Mutating a nanobody against a HicA family toxin

The starting design is a nanobody (VHH) that rests its three CDR loops and part of its framework against a Devosia HicA family toxin, from a type II toxin-antitoxin system. All structures and effects on binding described here are computed, and none has been tested experimentally.

Target sequence: MLSDSREIVRRLEADGFALVSTRGSHHKYRHSGTGRVVILPHPRRDIPIGTVRSIYRQAGWSTDDSH

Starting design: QVQLQESGGGLVQPGGSLRLSCAASGLISDDNTMSWYRQAPGKERELVATTYYDDFPPQYADSVKGRFTISRDNAKNTVSLQMNSLKPEDTAVYYCNLLDYEEDGIEDYWGQGTQVTVSS

In silico complex, binder last:
């Protein structure tokens, strides 16, 4: 799983998410086609695994642990 | 420590309605997301609906749009799910989820679940 917010944001943007708002260090991304929303800390390196799992769940991404 | 308690599940006929409620207790920041998930036997847990502490519009899974309505009461830290036009496919354990966006991370809390059964 990606644990650097810059890599996560790059993948979100590639999937069709766009930044719609920020609050403090938390950035909100929205997918215009599905309406799905992801909120993550940004910029941040070495995001804790529990927070990364939450981000993946919000995005609808499968985790590496499924392998 | 945050605790979530779901209520309102039960048995209902197709086309019927149920209203789920989830109350959050404990110390919660002013920046949080409350959601409903569901899990049918042998399936993965899936997102149903999400509402936000601010007035950002709620989000719904395509399978429930137009039938389910999520709402929240920020004063009571309570989220509700009004489920109308219920189908057998909506049968699942419904879980309340809270993501608390604290300065030092995202805290992820789950309720114990409430069973919804739609059967003729």
């Amino acid at each position: 799983m990606l644990s650097d917010s810059r890599e996560i944001v790059r993948r979100l943007e590639a999937d069709g998410f766009a930044l719609v708002s920020t609050r403090g260090s938390h950035h909100k991304y929205r997918h215009s086609g599905t309406g799905r929303v992801v909120i993550l800390p940004h910029p941040r390196r070495d995001i804790p695994i529990g927070t990364v799992r939450s981000i993946y769940r919000q995005a609808g991404w499968s985790t590496d642990d499924s392998h | 420590q945050v605790q979530l308690q779901e209520s309102g599940g039960g048995l209902v006929q197709p086309g019927g309605s149920l209203r789920l409620s989830c109350a959050a207790s404990g110390l919660i920041s002013d920046d949080n997301t409350m959601s409903w998930y569901r899990q049918a036997p042998g399936k993965e847990r899936e997102l149903v609906a999400t509402t936000y502490y601010d007035d950002f519009p709620p989000q719904y899974a395509d399978s429930v749009k137009g039938r389910f309505t999520i709402s929240r009461d920020n004063a009571k830290n309570t989220v509700s799910l009004q489920m109308n036009s219920l189908k057998p496919e909506d049968t699942a354990v419904y879980y309340c989820n809270l993501l608390d966006y604290e300065e030092d991370g995202i805290e992820d809390y789950w309720g114990q679940g409430t069973q919804v059964t739609v059967s003729s």

Residues are numbered sequentially along each chain, not by an antibody scheme. In the binder's CDR1, Asp30 and Asp31 meet target Arg23. In CDR2, Tyr52, Phe56 and Gln59 gather around target Val37, while Asp54 forms a salt bridge with target Lys28. In CDR3, Tyr101 lies against target His26 and Ile39, and Ile106 against target Pro41 and Thr51. On a target helix, Arg57 is held by binder Tyr37, Asn97, Asp108 and Trp110. Each variant is made from, and compared with, the best design so far, called the reference.

Where does the D31F variant land relative to the starting design? Above it, in predicted binding. In CDR1, aspartate rests against target Arg23 alone, whereas phenylalanine also reaches target His26, plausibly because a broad ring suits both flat side chains. Binder Asp30 also gains a salt bridge with target Arg23, though CDR2 gives up contacts with target Lys28 and Val37. This variant becomes the reference.

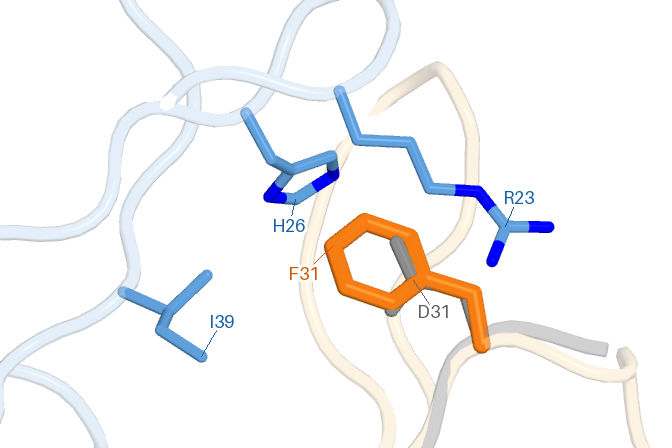
D31F is shown with the old side chain in gray, the new one in orange, and target Arg23, His26 and Ile39 in blue. The close-ups each come from a single predicted structure, whose polar contacts are dashed; the discussion ignores those that don't recur across predictions.

What is the predicted effect of Y53F with D104Y on binding? Negative. Without its hydroxyl, CDR2 residue 53 no longer stays against target Arg23. In CDR3, Tyr104 packs against target Arg44 and makes a backbone hydrogen bond to it, where aspartate only grazes it. The loss may outweigh the gain, but neither mutation can be blamed separately.

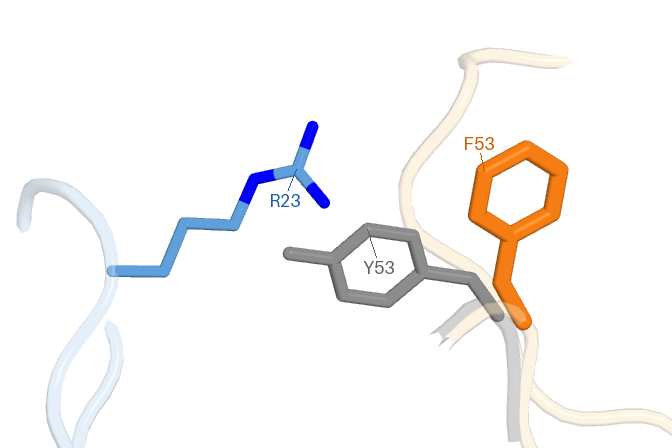
Y53F is shown with target Arg23.

Does Y101F help or harm modeled binding? Neither, really. Both rings sit against target His26 and Ile39, which suggests that this CDR3 position has little need of the hydroxyl. The reference is unchanged.

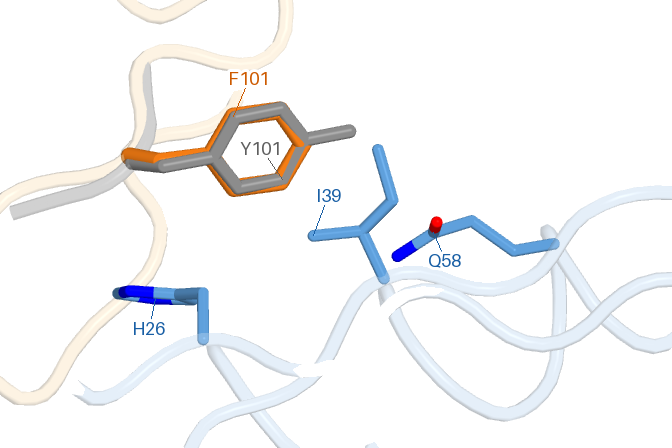
Y101F is shown with target His26, Ile39 and Gln58.

Does D30Q do anything to binding? Yes, it is predicted to weaken it. The CDR1 aspartate pairs with target Arg23, while neutral glutamine finds no lasting contact. The missing charge is the likely cause, even with binder Phe56 regaining contact with target Lys28.

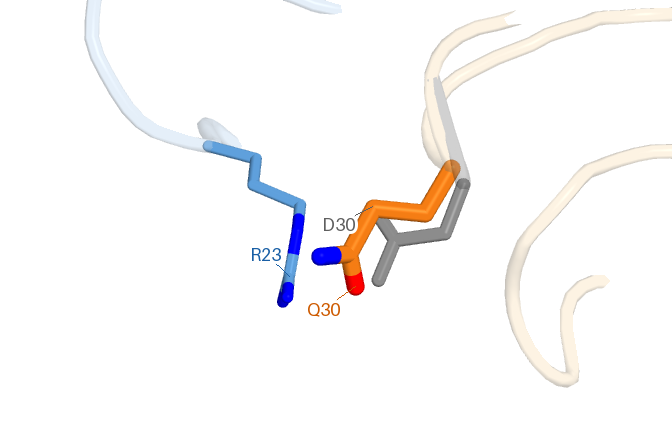
D30Q is shown with target Arg23.

Where does Y101T with D104G land relative to the reference? Far below it, by prediction. These CDR3 mutations remove the ring lying on target His26 and Ile39 and an aspartate that brushes target Arg44. The variant cannot be placed reliably on the target, so there are no new contacts to interpret. Lost packing and a more flexible loop are both possible causes.

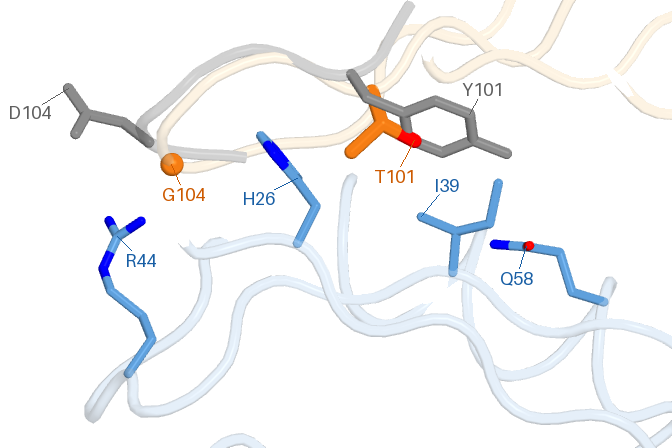
Y101T and D104G are shown with target His26, Ile39, Arg44 and Gln58.

What is the expected effect of Y101S on binding? Strongly negative. Serine keeps tyrosine's contact with target His26 but fails to reach Ile39. Binder Phe31 picks up target Lys28 and Ile39, while binder Tyr53 and Trp110 lose target Arg23 and Arg57, respectively. Since phenylalanine is tolerated here, the ring appears to be what seats the binder.

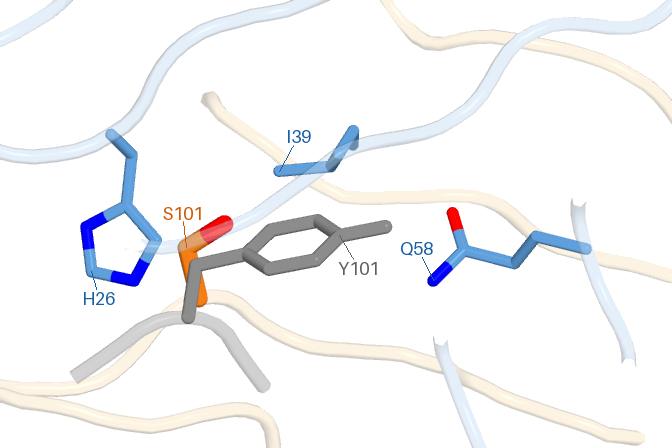
Y101S is shown with target His26, Ile39 and Gln58.

Does T33I with Y101T help or harm predicted binding? It harms it greatly. In CDR1, Ile33 packs against target Val37 and Ile39, where threonine only skims Ile39. Binder Thr101, however, keeps target His26 and loses Ile39, just as serine does. Other binder residues move onto Ile39, but contacts elsewhere with target Arg23, His26 and Val37 disappear. Extra packing nearby seems unable to replace the ring.

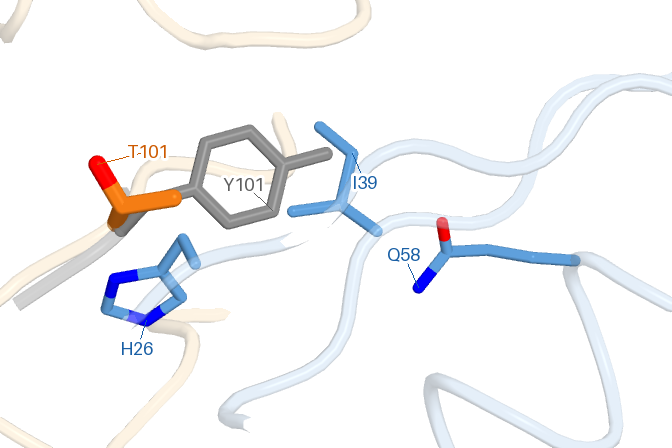
Y101T is shown with target His26, Ile39 and Gln58.

Does Y52K with D104L change binding at all? Yes, computed binding weakens. In CDR2, tyrosine covers target Val37, whereas lysine holds no stable contact, and neighboring Tyr53 and Phe56 lose target Arg23 and Val37, respectively. Binder Leu104 turns a glancing contact with target Arg44 into a backbone hydrogen bond. A charge probably suits the nonpolar valine poorly, though the two mutations are not separated.

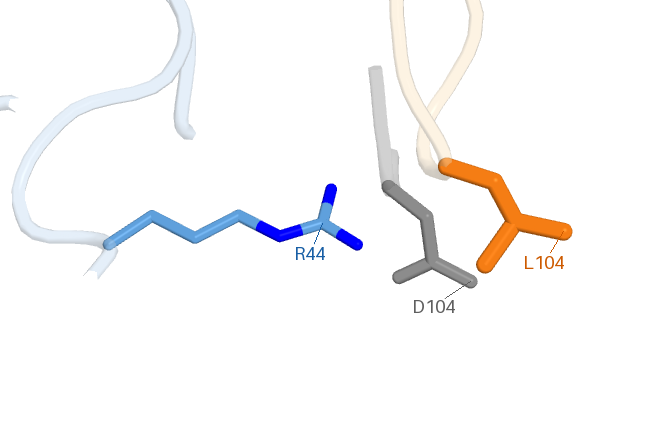
D104L is shown with target Arg44.

Where does D30Y stand against the reference? Below it, in modeled binding. Tyrosine replaces the salt bridge to target Arg23 with a faint contact, and binder Phe31 slips off target His26. Together with the glutamine result, this suggests that position 30 needs its negative charge.

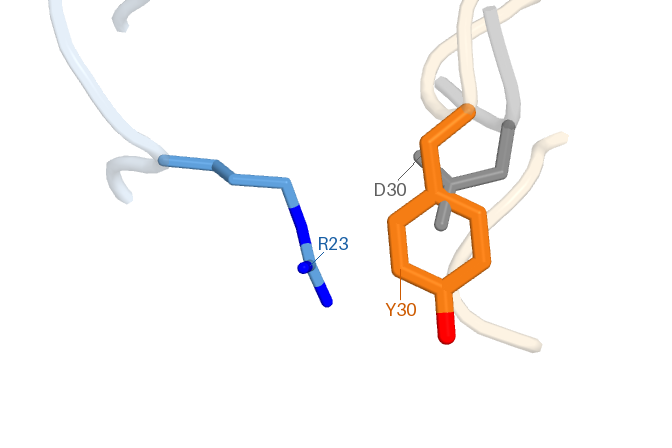
D30Y is shown with target Arg23.

What is the predicted effect of E103D? Neutral. This CDR3 residue makes a backbone hydrogen bond to target Ser25 either way, so shortening the acidic side chain seems to matter little. Glutamate stays.

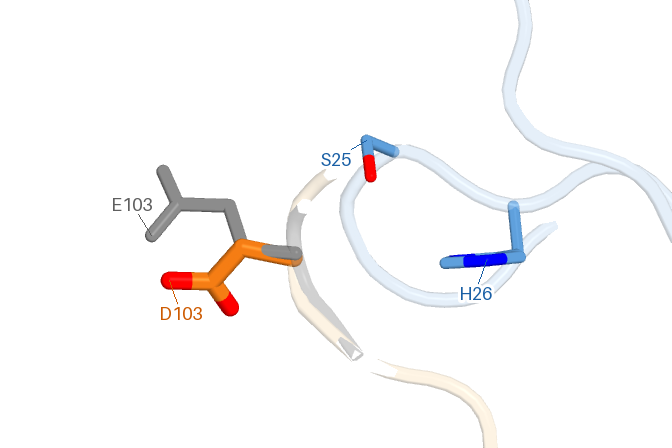
E103D is shown with target Ser25 and His26.

Is E102F expected to help or harm binding? Neither. The CDR3 glutamate has a backbone hydrogen bond to target His26, and phenylalanine only grazes that residue. The contacts do not explain why losing the bond costs so little. The mutation is not kept.

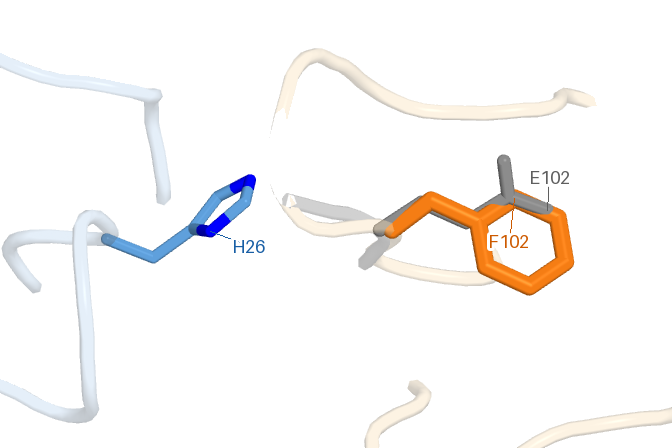
E102F is shown with target His26.

Does Y52F with Y101F do anything to binding? Yes, it is predicted to strengthen it. Both rings keep their partners, Phe52 on target Val37 and Phe101 on target His26 and Ile39, and binder Gln59 gains a hydrogen bond to the backbone of target Val37. Because Y101F alone is neutral, the gain points to Y52F, by itself or in combination. A less polar ring may fit better beside the valine. Both mutations enter the reference.

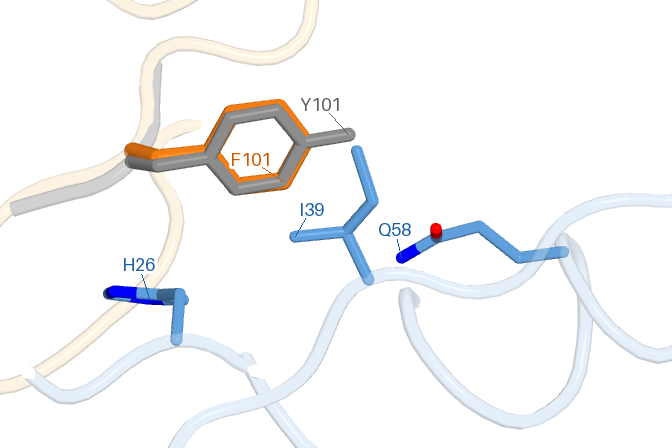
Y101F is shown with target His26, Ile39 and Gln58.

Where does Q59Y with G105D land relative to this reference? Above it, by prediction. In CDR2, Tyr59 keeps glutamine's packing on target Gly35 and Arg36 but loses the hydrogen bond to Val37. In CDR3, glycine hardly engages target His26, Arg44 and Thr51, whereas Asp105 makes a backbone hydrogen bond to the first, a salt bridge with the second and a hydrogen bond to the third. Binder Phe31 and Asp104 add packing, while Ile106 loses a backbone hydrogen bond to target Thr51. The new polar network is a plausible explanation, but neither mutation is tested alone. Both are carried forward.

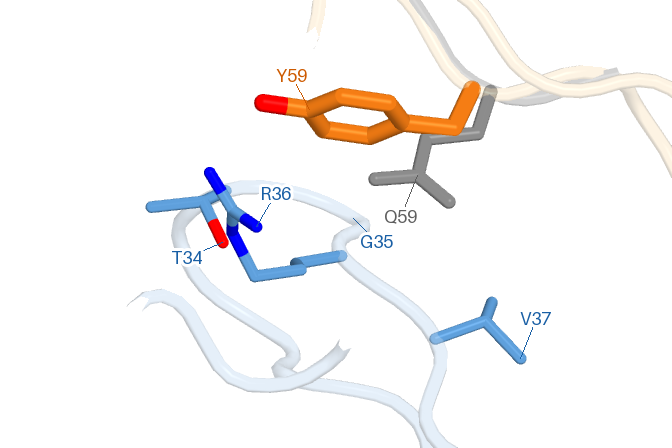
Q59Y is shown with target Thr34, Gly35, Arg36 and Val37.

What is the computed effect of F52I with D105N on binding? Strongly negative. Isoleucine replaces the ring that now covers target Val37 and Ile39, and asparagine removes the charge facing target Arg44. No dependable bound arrangement emerges, so the contacts cannot tell which change matters more.

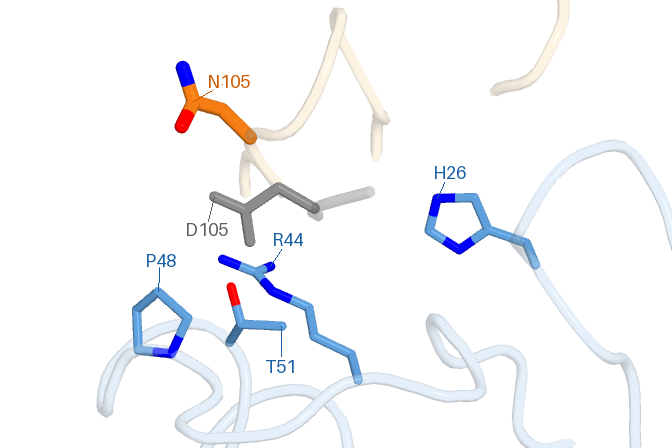
D105N is shown with target His26, Arg44, Pro48 and Thr51, with the variant laid onto the reference's pose.

Does D108E help or harm predicted binding? Neither, really. The longer CDR3 acid keeps the salt bridge with target Arg57, although binder Tyr37 loses its hydrogen bond to that arginine. Either length seems acceptable, and aspartate stays.

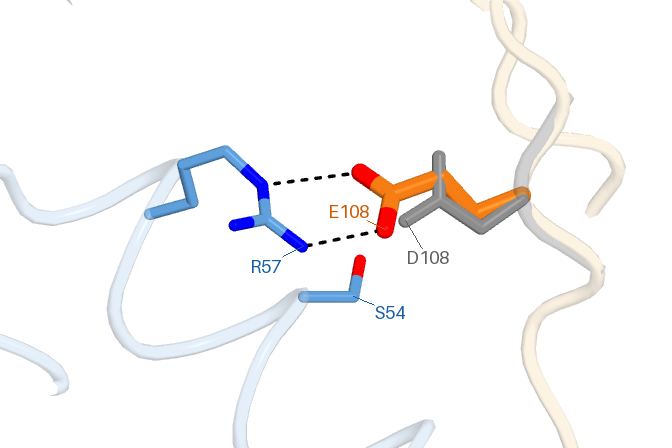
D108E is shown with target Ser54 and Arg57.

Does E102R affect binding at all? Not really, as the prediction is about the same. Arginine preserves glutamate's backbone hydrogen bond to target His26 despite the reversed charge. Binder Asp105 loses its salt bridge with target Arg44, a caution against treating that bridge as essential. The reference stands.

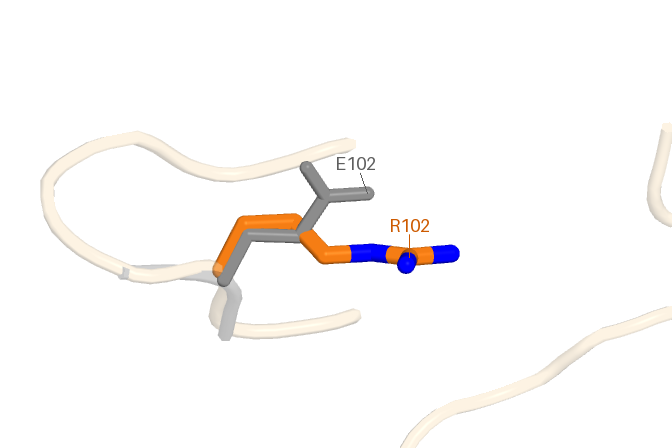
E102R is shown with no target residue close enough to be drawn.

The best design overall carries D31F, Y52F, Q59Y, Y101F and G105D. It is predicted to bind far better than the starting design, and its interface is modeled with confidence.

Final design: QVQLQESGGGLVQPGGSLRLSCAASGLISDFNTMSWYRQAPGKERELVATTFYDDFPPYYADSVKGRFTISRDNAKNTVSLQMNSLKPEDTAVYYCNLLDFEEDDIEDYWGQGTQVTVSS

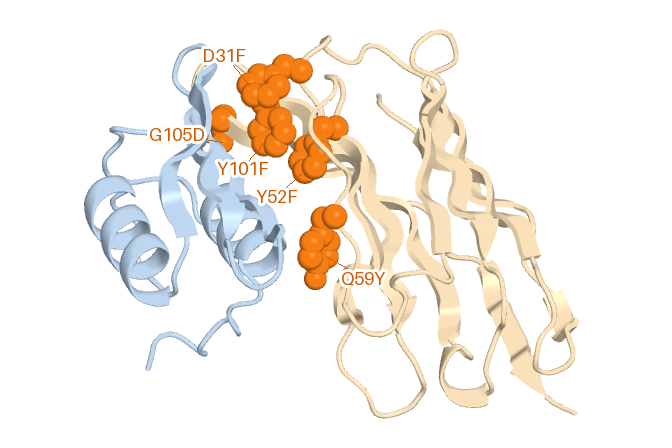
The final complex is shown with the target in pale blue, the binder in pale orange, and side chains that differ from the start as orange spheres.

Against this target, the predictions favor aromatic rings over the strands: binder Phe31 on target Arg23, His26 and Ile39, binder Phe52 and Phe56 around target Val37, and phenylalanine or tyrosine at binder position 101 on target His26 and Ile39. Binder Tyr59 extends this cover to target Gly35 and Arg36, though its own contribution is unknown.

Around the rings, the favored design sets acids against basic residues, with binder positions 30, 54, 105 and 108 facing target Arg23, Lys28, Arg44 and Arg57, respectively. The evidence that charge matters is clearest at position 30. Binder positions 102 and 103, which interact through backbone bonds, tolerate the mutations tried. The predictions argue against a small polar residue at 101 or a neutral one at 30 and, less certainly because those mutations come in pairs, against giving up the ring at 52 or the acid at 105.